Client: An aspartate lies in a strand of my target, a DsrE family protein, and I have a nanobody to develop against this protein.

The target reads: MVVRRIVFVLNRAGTSESTATALELIERLLAGGHRVSVFAHDDAVTLSAGDGESARIVASLLRRGVHGAALDWVVERPAADALGVADRQAPGVIPGDHADLWAFIRHADVVLTPDGGA

The starting nanobody, numbered sequentially along its chain, reads: QVQLQESGGGLVQAGGSLRLSCAASGGTFSDYAMGWFRQAPGKEREFVAASRWNGSPTYYADSVRGRFTISRDNAKNTVYLEMNSLKPEDTAVYYCAAQDPSYPGRMFPGFVDFWGQGTQVTVSS

Predicted structure:
Amino acid sequence: MVVRRIVFVLNRAGTSESTATALELIERLLAGGHRVSVFAHDDAVTLSAGDGESARIVASLLRRGVHGAALDWVVERPAADALGVADRQAPGVIPGDHADLWAFIRHADVVLTPDGGA
Amino acid sequence: QVQLQESGGGLVQAGGSLRLSCAASGGTFSDYAMGWFRQAPGKEREFVAASRWNGSPTYYADSVRGRFTISRDNAKNTVYLEMNSLKPEDTAVYYCAAQDPSYPGRMFPGFVDFWGQGTQVTVSS
Repeated sequence: MVVRRIVFVLNRAGTSESTATALELIERLLAGGHRVSVFAHDDAVTLSAGDGESARIVASLLRRGVHGAALDWVVERPAADALGVADRQAPGVIPGDHADLWAFIRHADVVLTPDGGA
Repeated sequence: QVQLQESGGGLVQAGGSLRLSCAASGGTFSDYAMGWFRQAPGKEREFVAASRWNGSPTYYADSVRGRFTISRDNAKNTVYLEMNSLKPEDTAVYYCAAQDPSYPGRMFPGFVDFWGQGTQVTVSS
């Protein structure tokens, strides 16, 4: 099996249908043994924060295996600060910036932007 | 083959100190970000600390900042983690990691090229 690196760039909150689809696809890719990197910006920084269903899903995905499917979940720090969620991120979420996004893209086999973002 | 070997783990009382070492062999590590992750049973692997090849800049998880110090000796291909003021919450297996040189010093599990075998640290109250 060829392990792929898939990058998701997310910009919408968990109430979006495209966000729900993206989370389901991330789970399936990790179950398939692939590596997934998420860069969340704009409203998507709330997906991994607080007690909501999306945050529980993100936390569950991040708890997978010591050496198993590797999920990296980065939230853009200025957006998280502006929305008041920087301190409420699920364990394992990393505050970051566009340098992290560039590193993800540079190593990606596939880059997905489900919302057709900017 | 590149290999990372941790040492220095053990049992220590709360408030105590421990120094972990990670020796690298079988390759060139001069450019790699080197660092430490830890994992307690039933929890996610957690970033602890990282250092670039020249010893600076260093990065720490908020939970360990001010208590742990990462350093490296490039002549010996070795990275160290000095752990002070240890708490029961620091109990975990500690893993040494070497990350892809194209990444800017911050460590992600998905970008780690080489992992050590792990060394157990147990902090009793």

Consultant: Every structure here is a model, and every effect on binding is predicted from those models, not measured. The starting nanobody has no reliable placement on the target.

Client: What does Tyr103→Arg/Pro104→Ala/Phe108→Arg do in the binder's CDR3 loop?

Consultant: It is predicted to impair binding. Two aromatic rings give way to positive charges and a proline's rigidity goes, but neither design docks convincingly, so contacts cannot say why.

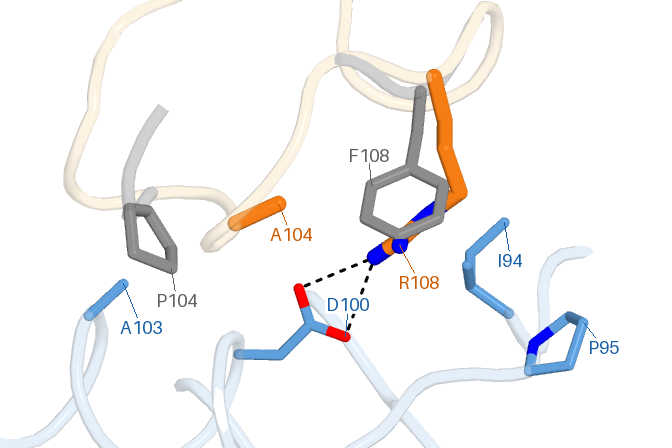
Phe108→Arg/Pro104→Ala, with old side chains gray, new ones orange, and target residues Ile94, Pro95, Asp100 and Ala103 blue. In every panel, a dashed line is a polar contact in that particular model; a bond that most other predictions lack is treated as absent in the text.

Client: And Asp100→Arg/Phe108→Gly/Gly110→Glu, in the same loop?

Consultant: This variant is a poorer predicted binder than the start. It reverses one charge, removes a ring and adds an acid, with no dependable interface to interpret.

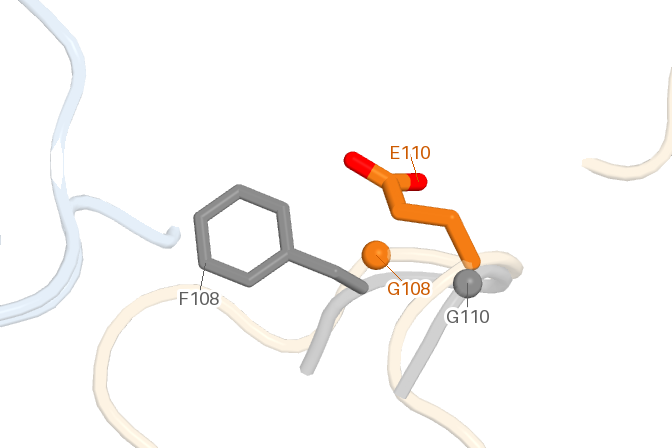
Phe108→Gly/Gly110→Glu in the binder.

Client: What about Phe111→Lys alone?

Consultant: That is predicted to be deleterious. A hydrophobic side chain may be preferable here, though the binder's position remains uncertain.

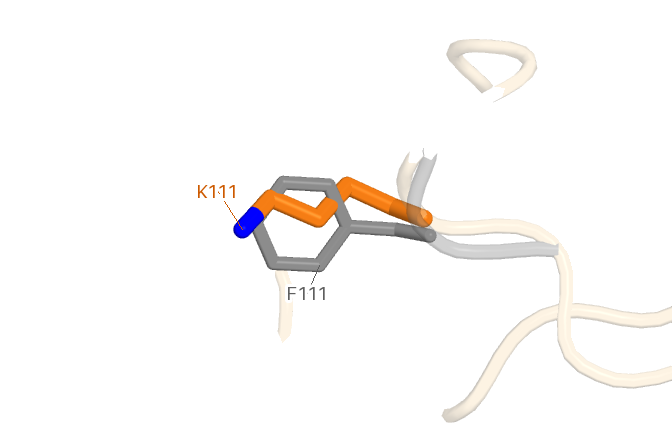
Phe111→Lys in the binder.

Client: How does Arg106→Leu/Val112→Thr fare?

Consultant: It is predicted to impair binding. The loop loses a positive charge and gains a hydroxyl, but the docking is too doubtful to implicate either.

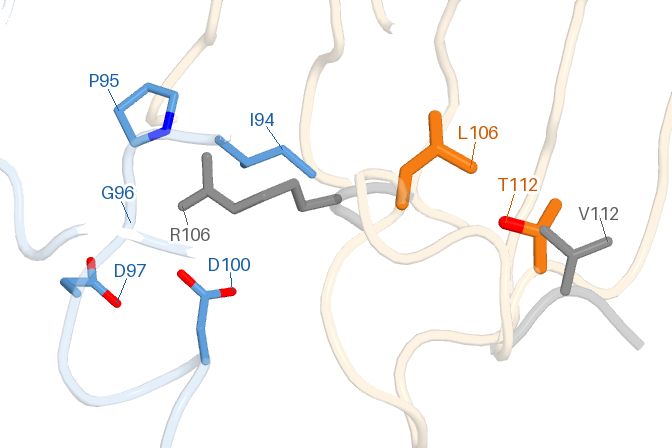
Arg106→Leu/Val112→Thr, with target Ile94, Asp97 and Asp100.

Client: And Pro109→Ser?

Consultant: It gives a poorer predicted binder. Serine should loosen the backbone, but no trustworthy contacts emerge to explain the result.

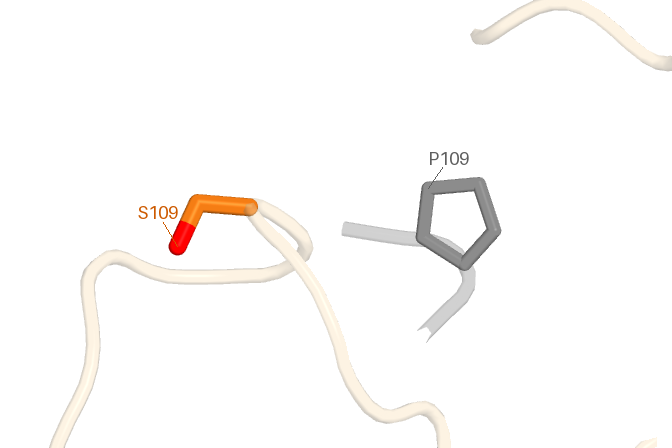
Pro109→Ser in the binder.

Client: What comes of Tyr103→Ser/Gly110→Met?

Consultant: The pair is predicted to be deleterious. One side chain shrinks, a long one replaces glycine, and the complex stays unresolved.

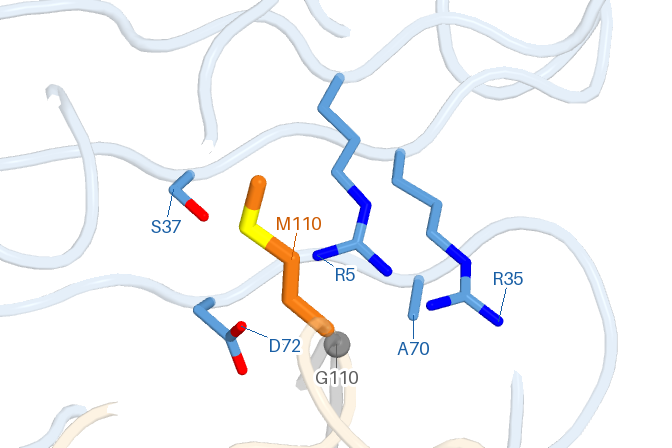
Gly110→Met, with target Arg35, Ser37 and Asp72.

Client: And Gly110→Leu by itself?

Consultant: It is predicted to impair binding. Greasy bulk seems unhelpful at this position, although there is no settled interface to show why.

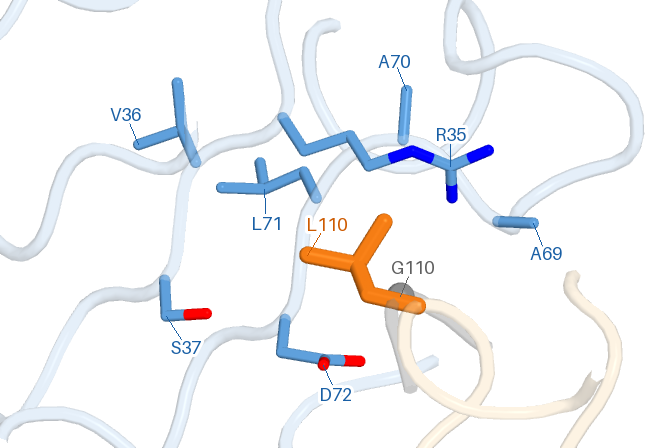
Gly110→Leu, with target Arg35, Ser37, Ala70 and Asp72.

Client: What does Tyr103→Ser/Phe111→Gln do?

Consultant: It makes a poorer predicted binder, so the start remains the best design so far. Two aromatic side chains become smaller polar ones, again without reliable contacts to account for the outcome.

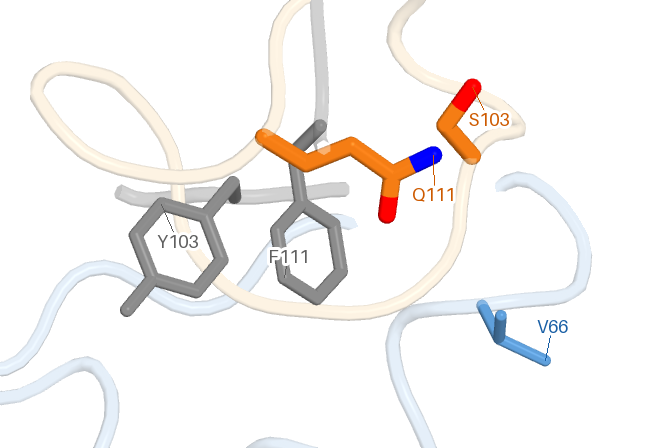
Tyr103→Ser/Phe111→Gln, with target Val66.

Client: What about Gly110→Ser?

Consultant: That is a far better predicted binder, and becomes the best design so far. The previously unplaced nanobody now has a defined site. Its Ser110 side chain hydrogen-bonds to target Ser37 and to Asp72, the strand aspartate. The serine also makes backbone hydrogen bonds with target Arg5, Arg35 and Asp72, and rests against Ala70. A small hydroxyl probably suits these polar strand residues, offering side-chain bonds that glycine, leucine and methionine do not supply.

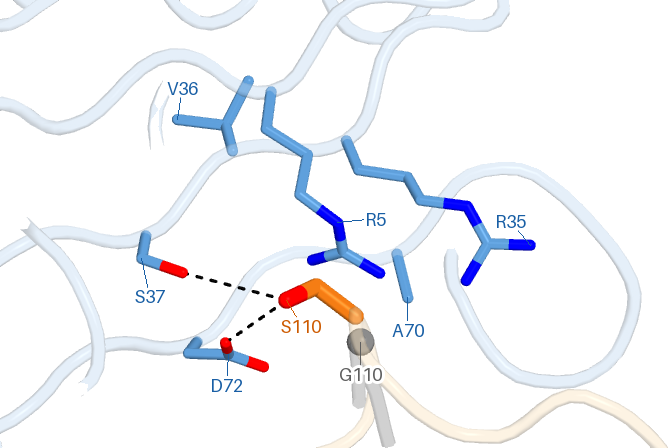
Gly110→Ser, with target Arg5, Arg35, Ser37, Ala70 and Asp72.

Client: On that background, how does Pro101→Arg/Phe108→Tyr fare?

Consultant: It is predicted to improve binding, and both substitutions carry forward. Binder Phe108 lies against target Asp72, Val74, Ile94, Asp100 and Phe104. Tyrosine gives up Val74 and Ile94 but adds a hydrogen bond to target Asp100, while binder Arg106 now meets Ile94. Binder position 101 has no consistent contact before or after. The new bond may help, but neither substitution can be credited alone.

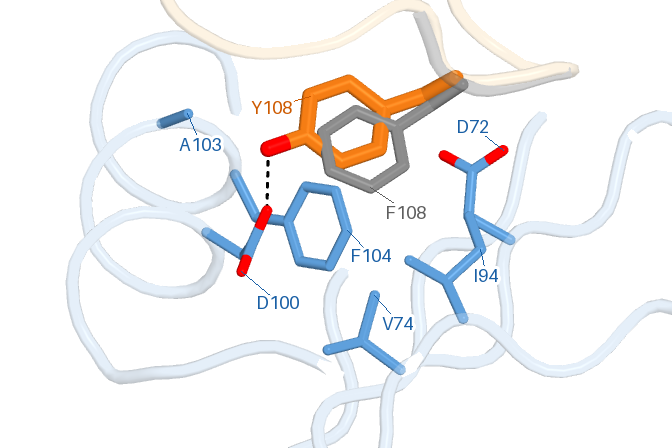
Phe108→Tyr, with target Asp72, Val74, Ile94, Asp100 and Phe104.

Client: And Tyr108→Lys?

Consultant: This is predicted to be strongly deleterious. The ring that meets target Asp72, Asp100 and Phe104 is gone, and the nanobody no longer settles into a clear position. Despite the two nearby acids, a flexible positive side chain apparently cannot replace a broad aromatic surface.

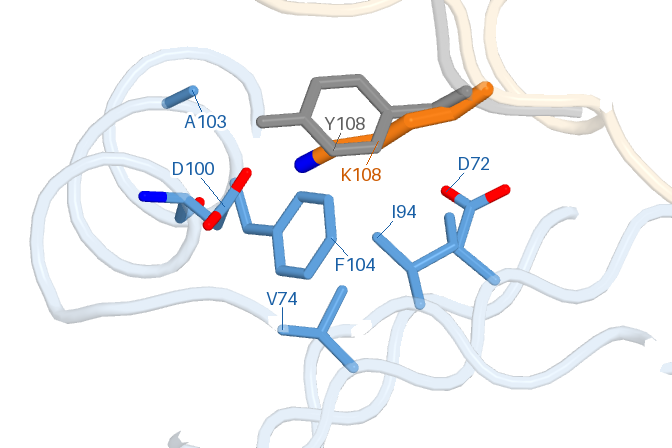
Tyr108→Lys, with target Asp72, Asp100 and Phe104.

Client: What comes of Gln99→Glu/Tyr108→Phe/Pro109→Ala?

Consultant: The combination is predicted to be beneficial, and is now the best design so far. Binder Phe108 loses the hydrogen bond to target Asp100 but recovers Val74 and Ile94. Where Pro109 only grazes target Ala70, Leu71 and Asp72, alanine makes a backbone hydrogen bond to Asp72, plausibly because it has the amide hydrogen that proline lacks. Binder position 99 makes no lasting contact either way.

Elsewhere, binder Phe111 gains contact with target Ala103, and binder Arg101 comes near the like charge of target Arg5. The framework's Glu44 trades target Ala59 and Arg63, including a salt bridge, for Gly92. With so much shifting, the gain belongs to the set.

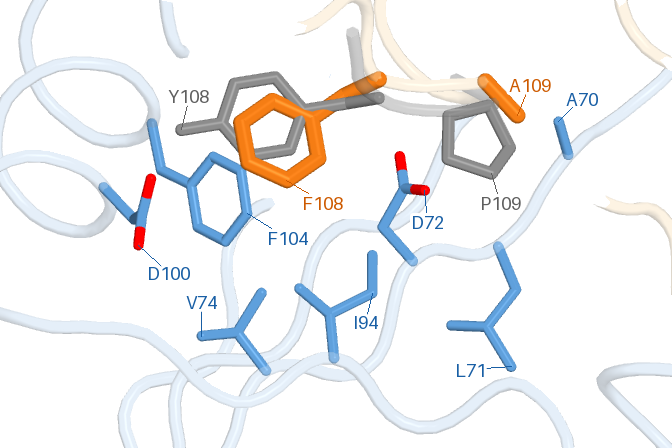
Tyr108→Phe/Pro109→Ala, with target Asp72, Val74, Ile94 and Phe104.

Client: What about Ala109→Pro/Ser110→Gly?

Consultant: It is a far poorer predicted binder. Restoring these starting residues removes the amide hydrogen at 109 and the hydroxyl at 110, and the placement becomes unreliable again. Losing their hydrogen bonds to target Asp72 and Ser37 is the likely cause, though the two effects are not separated here.

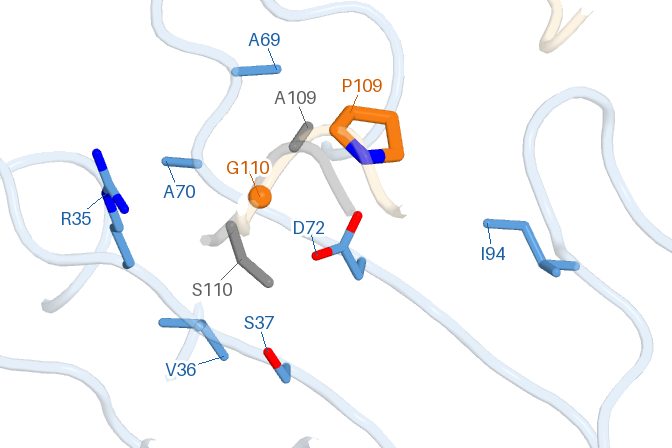
Ala109→Pro/Ser110→Gly, with target Arg35, Ser37 and Asp72.

Client: And Arg101→Ile/Phe111→Leu?

Consultant: Together they are predicted to improve binding, and both are kept. Binder Ile101 touches target His107 as the arginine does, but without putting a positive charge beside target Arg5. Binder Leu111 preserves the phenylalanine's contacts with target Ala103 and Phe104. In addition, binder Arg45 now rests against target Ala70, and Ser110 fits against target Ser37. Relief of charge repulsion is a reasonable explanation, but the smaller side chain at 111 may also contribute.

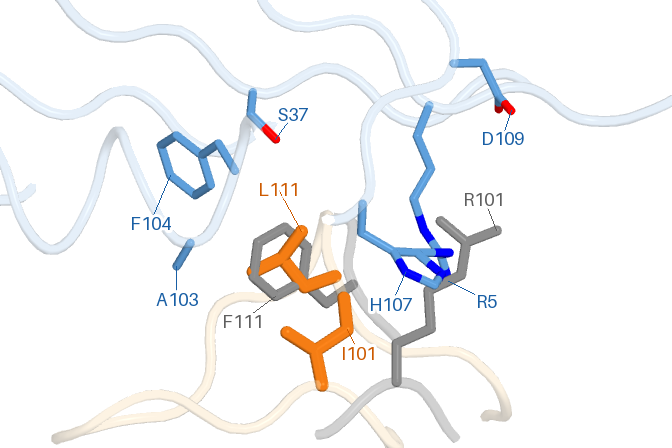
Arg101→Ile/Phe111→Leu, with target Arg5, Ala103, Phe104 and His107.

Client: How does Ser110→Pro/Leu111→Phe/Val112→Leu fare?

Consultant: It is predicted to impair binding severely, and no dependable complex remains. Proline has neither the hydroxyl nor the amide hydrogen of serine, so it probably breaks the bonding to target Ser37 and Asp72. Phenylalanine at 111 is compatible with earlier well-placed designs. The change at binder Val112, whose backbone bonds to target Arg35, could share the blame.

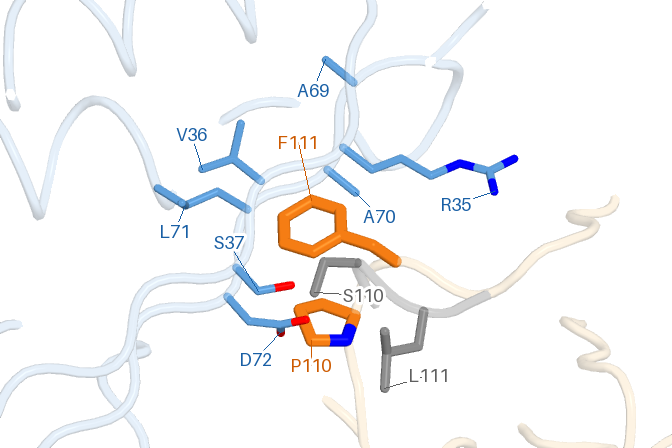
Ser110→Pro/Leu111→Phe, with target Arg35, Ser37 and Asp72.

Client: What does Arg106→Asn/Asp113→Ser do?

Consultant: The result is a far poorer predicted binder. In the best design so far, binder Arg106 leans on target Ile94, while binder Asp113 forms a salt bridge with target Arg5 and a backbone hydrogen bond with Arg35. With shorter, neutral side chains, the nanobody has no clear placement. Losing the salt bridge, the packing or both could be responsible.

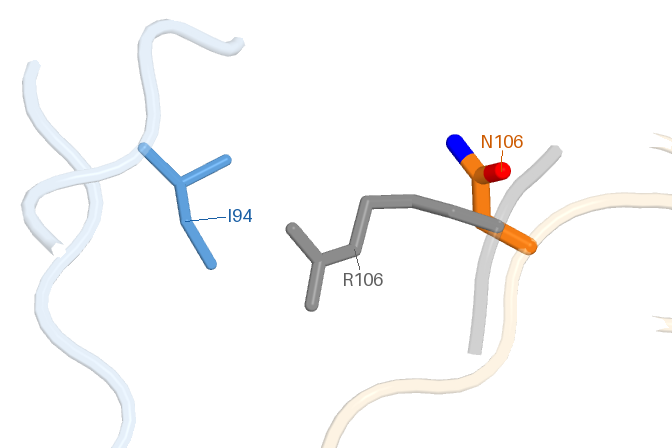
Arg106→Asn, with target Ile94.

Client: Which design is best overall?

Consultant: The one carrying Gln99→Glu/Pro101→Ile/Pro109→Ala/Gly110→Ser/Phe111→Leu. It is a far better predicted binder than the start, with a confidently modelled interface.

Its sequence reads: QVQLQESGGGLVQAGGSLRLSCAASGGTFSDYAMGWFRQAPGKEREFVAASRWNGSPTYYADSVRGRFTISRDNAKNTVYLEMNSLKPEDTAVYYCAAEDISYPGRMFASLVDFWGQGTQVTVSS

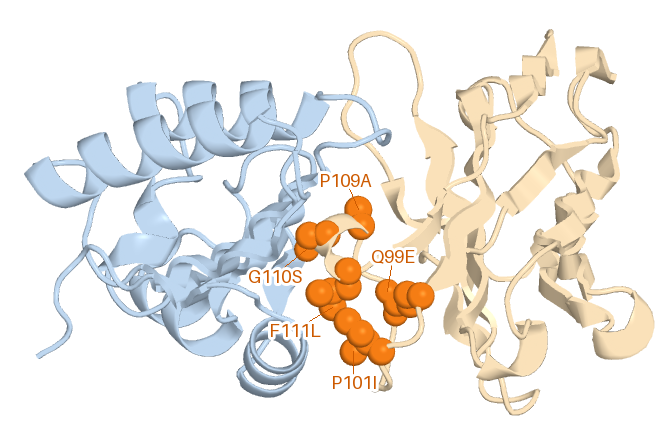
The final complex, with the target pale blue, the binder pale orange and side chains that differ from the start as orange spheres.

Client: So what does this target want from a binder?

Consultant: The predictions favor a CDR3 that hydrogen-bonds to the target's strands at Arg35, Ser37 and Asp72. Serine at binder position 110 has the clearest support, since it brings a large predicted gain alone. Alanine at 109 and valine at 112 add backbone bonds on either side.

Around that core, they favor an aromatic ring at 108 and a hydrophobic side chain at 111, both against target Phe104. On evidence from combined substitutions, they also favor an uncharged residue at 101 beside target His107, arginine at 106 against Ile94, and an acid at 113 facing Arg5. Framework residues Gln39, Arg45, Tyr95 and Trp115 meet the target loop from Arg63 to His67, though no variant probes them.

The predictions argue against glycine, proline or bulky side chains at 110, lysine at 108 or 111, and giving up Arg106 and Asp113 together.